A lysine on a loop of the target, an archaeal YhbY family RNA-binding protein, reaches in among the side chains of a 119-residue nanobody. Around it lie more lysines, arginines and a hydrophobic patch. All structures and binding outcomes here are computed predictions, not measurements.

Target: MSREFKPSVRIGKTGLTDGITEEIKGQLKSRILVKIKMNKGIYDREARIQIWEHLEQETGATLVMSRGNVGVLWLN

Starting nanobody: QVQLVESGGGLVQAGGSLRLSCAASGSISSIYDMGWYRQAPGKQRELVAAIDDNGTINYADSVKGRFTISRDNAKNTVYLQMNSLKPGDTAVYYCNLEDLGGFDNLDYWGQGTQVTVSS

Folding the sequences together gives this model.
């Protein structure tokens, strides 16, 4: 059974750019959940928390799961 | 469940080389990251090298140019080639797998393999 929920947005070394934020907003209009991945080994825990907080503020979505380098946003 | 089996650790003189391997088995999604971390006595565990599902690689500054991470996706195996070893590289090296395919990420760790570099 293939019930994989793959990340559809990546945040790399350049950080959370306006382009990435706009891509996330676009996906949230058409998807129930958007899964976002930060590349491994770049961000410490505090940096990841700040990225999630910024995304919630900019998108209006709710972070419904985060673990390690991955989080899931929901906008209803 | 995923199990990680590390190999390749040991005792080596400064300037020498070792190759670590870590094979993953079990129910692994099609998308996962792998990496190597190390912990010396009295110190916090630190990143050594990471390789993402798409092949993106990150190294700790202290190992750049000396260590090379690679992966064989057909075998679900990650390798760490360690050259020009220094006494400061002495640590337990841990393999890590982050499974990215589910709603929740699942994070798996090996039991660790000792690397000891003598002067």
């Amino acid at each position: 059974m293939s019930r994989e929920f793959k990340p559809s947005v990546r945040i790399g070394k350049t950080g959370l750019t306006d382009g990435i934020t706009e891509e996330i907003k676009g996906q949230l209009k058409s998807r129930i959940l958007v899964k976002i991945k930060m590349n491994k080994g770049i961000y410490d825990r505090e940096a990841r928390i700040q990225i999630w907080e910024h995304l919630e503020q900019e998108t209006g979505a709710t972070l419904v799961m985060s673990r390690g380098n991955v989080g899931v946003l929901w906008l209803n | 469940q995923v199990q990680l089996v590390e190999s390749g650790g040991g005792l080596v003189q400064a300037g020498g080389s070792l190759r670590l391997s870590c094979a993953a088995s079990g129910s692994i999604s099609s998308i996962y990251d792998m990496g190597w971390y190390r912990q010396a006595p009295g110190k916090q565990r630190e990143l050594v090298a990471a390789i993402d599902d798409n092949g993106t690689i990150n190294y700790a500054d202290s190992v750049k140019g000396r260590f090379t991470i690679s992966r064989d996706n057909a075998k679900n195996t990650v390798y760490l080639q360690m050259n020009s070893l220094k006494p400061g590289d002495t640590a337990v090296y841990y393999c890590n797998l982050e499974d990215l395919g589910g709603f929740d990420n699942l994070d798996y760790w090996g039991q660790g393999t000792q690397v000891t570099v003598s002067s």

Numbering is sequential along each chain. Every edit is to the binder, and each variant is made from the running best, initially the starting design.

Binder Asp33 (CDR1) and Asp52 (CDR2) both form salt bridges with target Lys37 and touch that loop lysine, Lys40. Would ordering D33E with D52Y give me a better predicted binder?

Result: No, a worse one. The model cannot place it reliably. Lengthening one acid and replacing the other with a ring may upset the charge pairing, but their effects are inseparable.

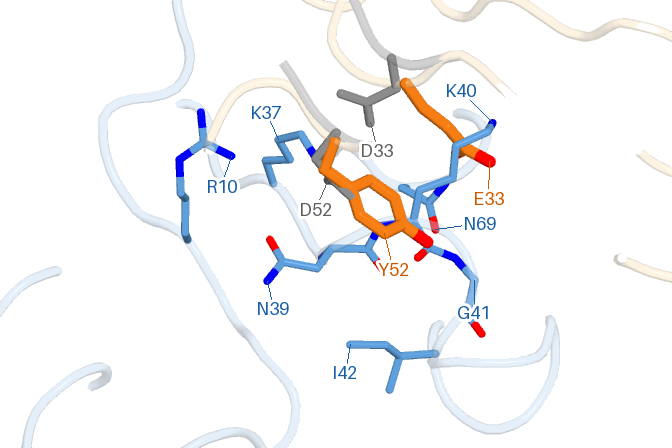
D33E and D52Y overlaid on the earlier pose near target Lys37 and Lys40, with old side chains gray, new ones orange and target residues blue. Only one of the repeated predictions is pictured each time, with dashes for its possible hydrogen bonds; the text goes by what most predictions agree on, which may be fewer bonds.

Binder Phe103 (CDR3) rests against target Phe5, Leu33, Met65 and Val72. Can I order F103L without expecting to lose binding?

Result: Yes, predicted binding holds steady. Leucine keeps only the Phe5 contact, so the ring's wider reach seems dispensable. The edit is not kept.

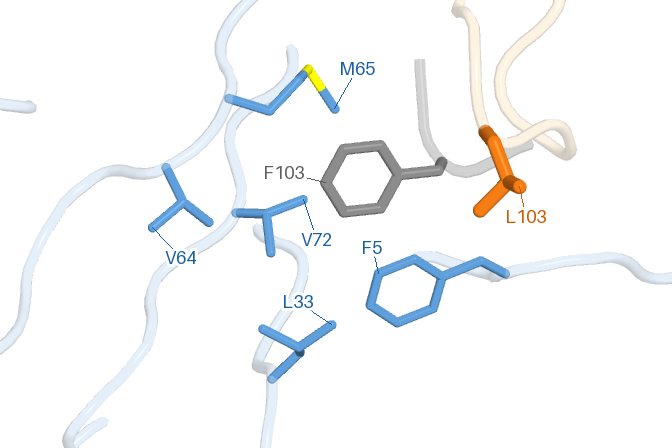
F103L beside target Phe5, Leu33, Met65 and Val72.

I need a binder at least as good as the running best. Is D33Y alone, replacing an acid paired with target Lys37, predicted to clear that bar?

Result: No, it falls far short, with no dependable docking arrangement. A bulky neutral ring probably suits this lysine-rich spot poorly.

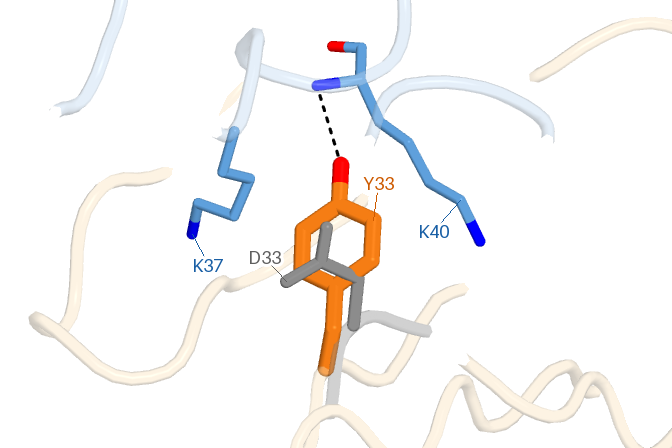
D33Y near target Lys37 and Lys40.

Besides pairing with target Lys37, binder Asp52 touches Asn39 and hydrogen-bonds to the Lys40 backbone. Would D52H give me a better predicted binder?

Result: No, a worse one. Histidine keeps the loop contacts but loses the salt bridge. Although other binder acids find new partners, charge at this position appears to matter.

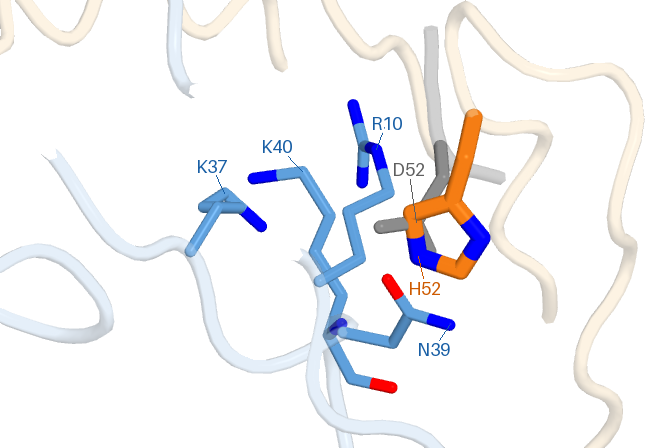
D52H among target Arg10, Lys37, Asn39 and Lys40.

In CDR3, Asn96 hydrogen-bonds to target Lys40, and the Gly102 backbone to target Lys35. Can I order N96L with G102F without a predicted loss?

Result: No, binding likely drops. Phe102 retains the backbone bond, while Leu96 merely touches Lys40, and binder Asp52 loses target Lys37. Depriving Lys40 of a polar partner may hurt, though either edit could be responsible.

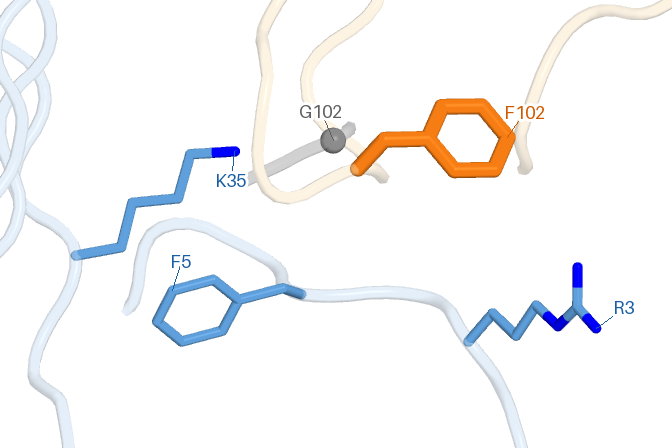
G102F near target Arg3, Phe5 and Lys35.

Binder Asp52 pairs with target Lys37, and Gly101 (CDR3) bonds backbone to backbone with target Phe5. Is D52T with G101E predicted to at least equal the running best?

Result: No, it falls short. Thr52 touches only target Arg10. Glu101 gains a salt bridge to target Lys6, and the Phe5 bond passes to binder Gly102. Losing the acid at 52 plausibly outweighs that gain.

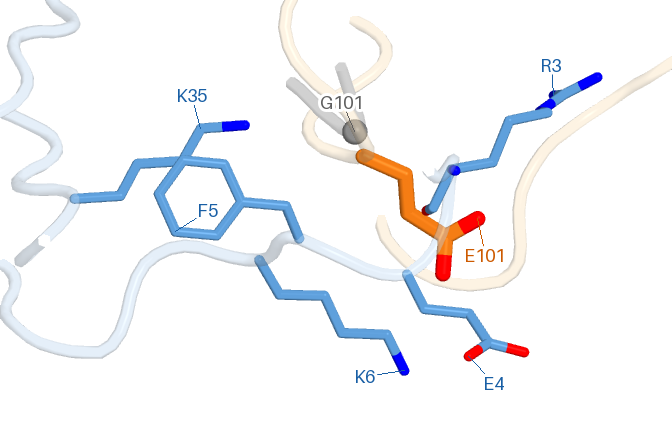
G101E near target Arg3, Phe5 and Lys6.

Would D33K with G101E, changing the binder's partners for target Lys37 and Phe5 respectively, improve predicted binding?

Result: No, it is far worse, and the model settles on no trustworthy complex. A lysine facing target Lys37 and Lys40 should be repelled, although this variant does not isolate that effect.

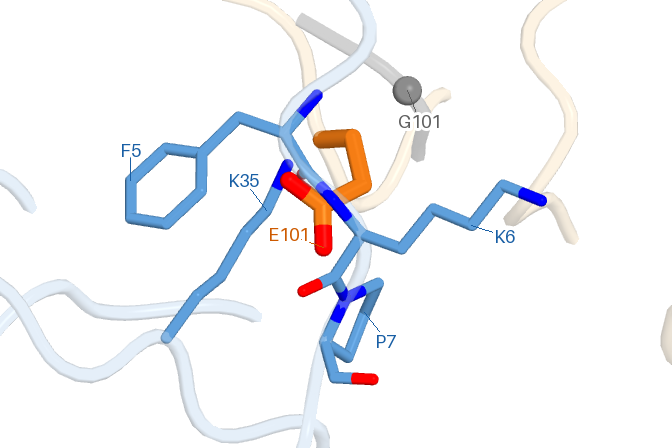
G101E overlaid on the earlier pose near target Phe5, Lys6 and Pro7.

Binder Met34 (CDR1) only grazes target Lys40. Can I order M34Q without expecting to lose binding?

Result: Yes, predicted binding holds steady. Glutamine stays equally peripheral, which probably explains the tolerance despite some shifted CDR3 contacts. The running best is unchanged.

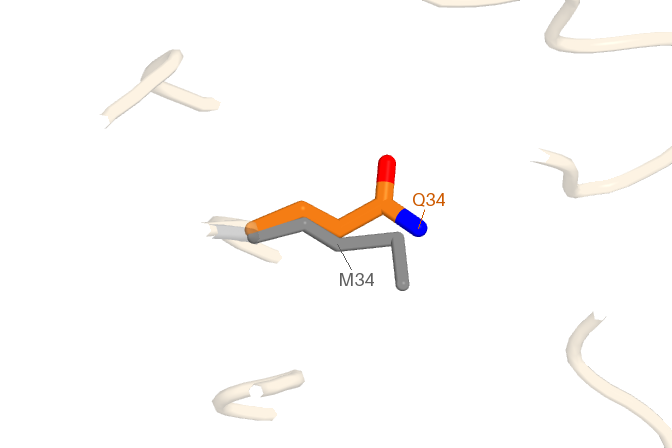
M34Q, with no target residue close enough to be drawn.

Binder Gly35 (CDR1) and Asp107 (CDR3) have only glancing contact with target Lys40 and Arg67, respectively. Is G35R with D107E expected to be at least as good as the running best?

Result: No, it falls far short, and its placement is uncertain. Arginine may bring crowding and like charge near Lys40, but D107E could contribute.

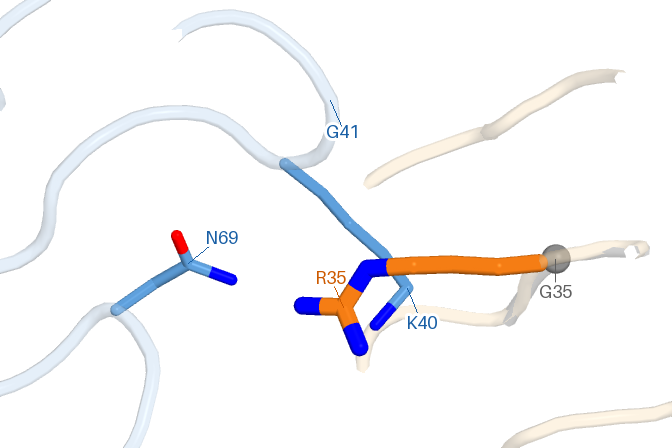
G35R overlaid on the earlier pose near target Lys40, Gly41 and Asn69.

Binder Ser30 (CDR1) hydrogen-bonds to target Glu4, and Gly101 to the target's Phe5 backbone. Would S30V with G101V give me a better predicted binder?

Result: No, an equivalent one, which is not kept. Val30 has no lasting target contact, and Val101 leans on Glu4. The lost hydrogen bonds may be worth little, or the new packing may compensate.

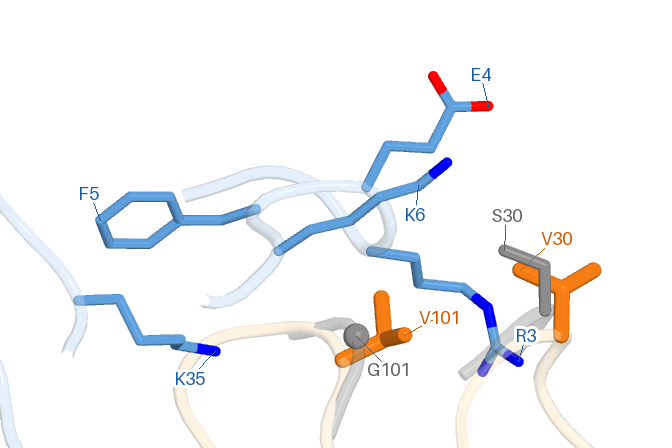
S30V and G101V near target Glu4, Phe5 and Lys6.

Binder Asp52 pairs with target Lys37, while Asn105 (CDR3) hydrogen-bonds to target Arg67 and touches Val70. Can I order D52E with N105P without a predicted loss?

Result: Yes, binding should improve, and this becomes the running best. Glu52 reaches both target Arg10 and Lys37, and binder Asp33 adds a salt bridge to Lys40. Pro105 gives up the hydrogen bonds and lies against target Met65, Arg67 and Val70. The longer acid, the nonpolar ring or both may account for the gain.

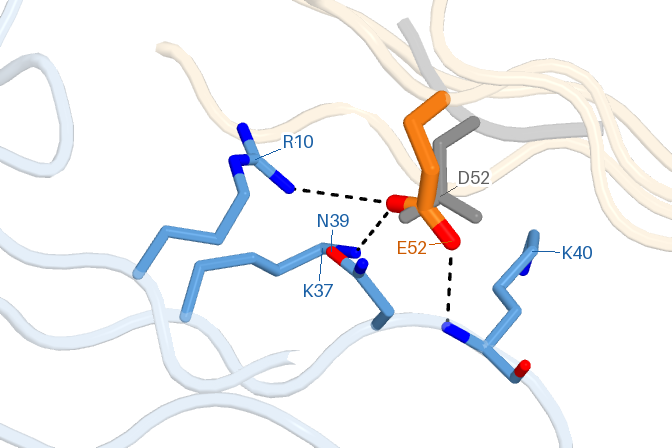
D52E among target Arg10, Lys37, Asn39 and Lys40.

Binder Asn54 (CDR2) touches target Arg10, and Asp104 (CDR3) just brushes target Met65. Is N54D with D104P predicted to match or beat the new running best?

Result: No, it falls short. Asp54 gains a salt bridge to Arg10, and Pro104 contacts target Met65 and Arg67. These contacts do not explain the drop.

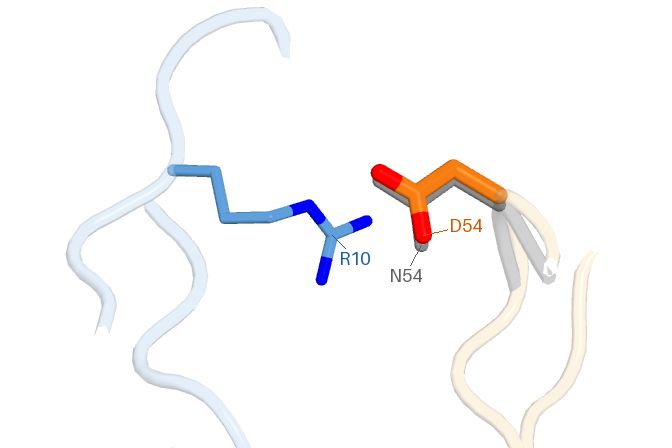
N54D beside target Arg10.

Binder Asp33 now pairs with both target Lys37 and Lys40. Would D33Q give me a better predicted binder?

Result: No, a far worse one. Glutamine loses the salt bridges and only skims target Arg10 and Lys37. Polarity without charge seems insufficient here.

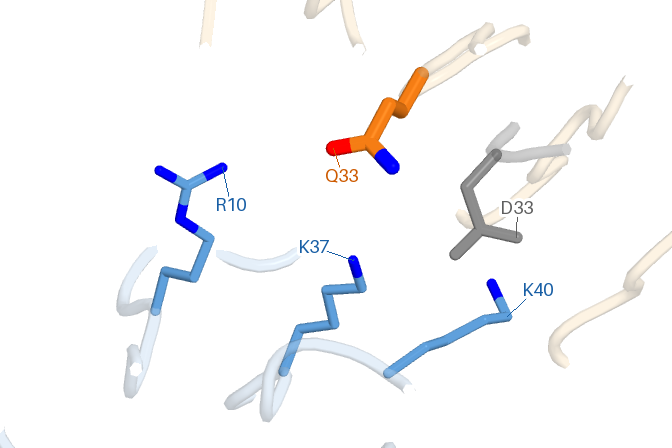
D33Q near target Arg10, Lys37 and Lys40.

Binder Asp104 makes only faint contact with target Met65. Can I order D104S without expecting to lose binding?

Result: Yes, binding should improve, and the edit joins the running best. Serine settles against Met65, and binder Asn58 regains a hydrogen bond to the target's Lys40 backbone. A small, neutral, flexible residue may fit better beside methionine.

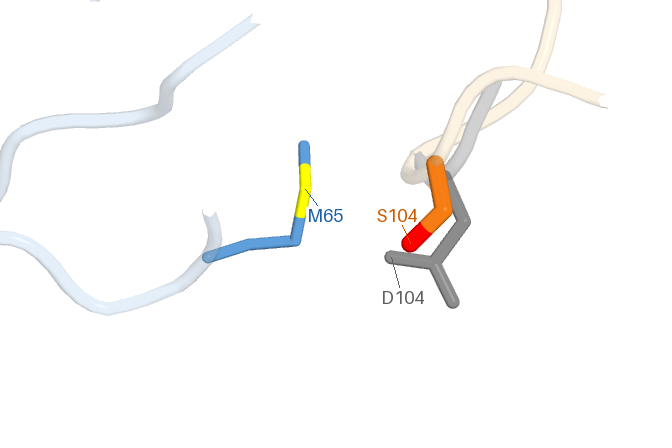
D104S beside target Met65.

Binder Asn58 (CDR2) bonds to the target's Lys40 backbone, while Leu100 (CDR3) lies against target Lys37 and bonds through its backbone to Lys35. Is N58D with L100D predicted to be no worse than the running best?

Result: No, it falls far short. Asp58 loses its hydrogen bond, perhaps for lack of an amide donor. Asp100 and binder Asp53 pair with Lys37, while Glu52 loses it. Added acids may disrupt the existing network, though neither edit is isolated.

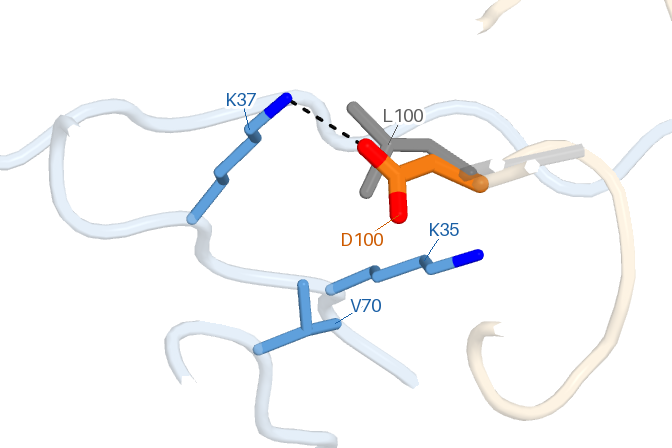
L100D near target Lys35, Lys37 and Val70.

Binder Ala50 (CDR2) touches target Lys40. Would A50Y give me a better predicted binder?

Result: No, an equivalent one, which is not kept. Tyrosine adds a hydrogen bond to Lys40, but binder Asp33 and Leu47 lose packing against target Lys40 and Gly41, possibly cancelling the benefit.

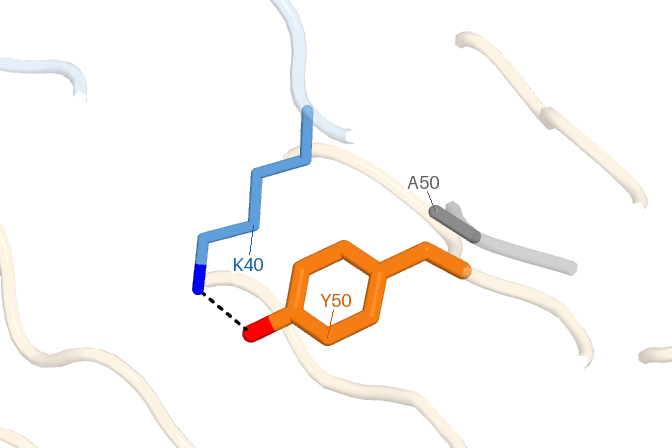
A50Y beside target Lys40.

The overall best carries D52E, D104S and N105P. It is predicted to bind far better than the start, with moderate confidence in the modelled interface.

Final nanobody: QVQLVESGGGLVQAGGSLRLSCAASGSISSIYDMGWYRQAPGKQRELVAAIEDNGTINYADSVKGRFTISRDNAKNTVYLQMNSLKPGDTAVYYCNLEDLGGFSPLDYWGQGTQVTVSS

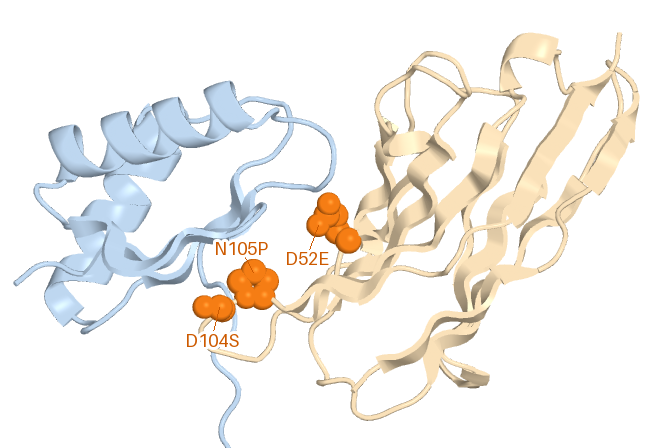
The final complex, with the target pale blue, the binder pale orange and side chains that differ from the start as orange spheres.

Against this target, the predictions favor well-placed acids facing its Arg10, Lys37 and Lys40. That means aspartate at binder position 33 and an acid at 52, with glutamate in the best design. Binder Asp53, Asn58, Asn96 and Glu98 complete this polar network, though none is tested alone. Toward the target's Phe5, Met65 and Val70, the predictions favor uncharged CDR3 residues: phenylalanine or leucine at 103, serine at 104 and, on evidence shared with D52E, proline at 105.

They disfavor neutral or positive replacements at 33 and loss of the acid at 52, and they cast doubt on a large cation at binder position 35. Extra acids are no general recipe, since the variants adding them at 54, 58, 100 or 101 all have poorer predicted binding despite, in several cases, new salt bridges.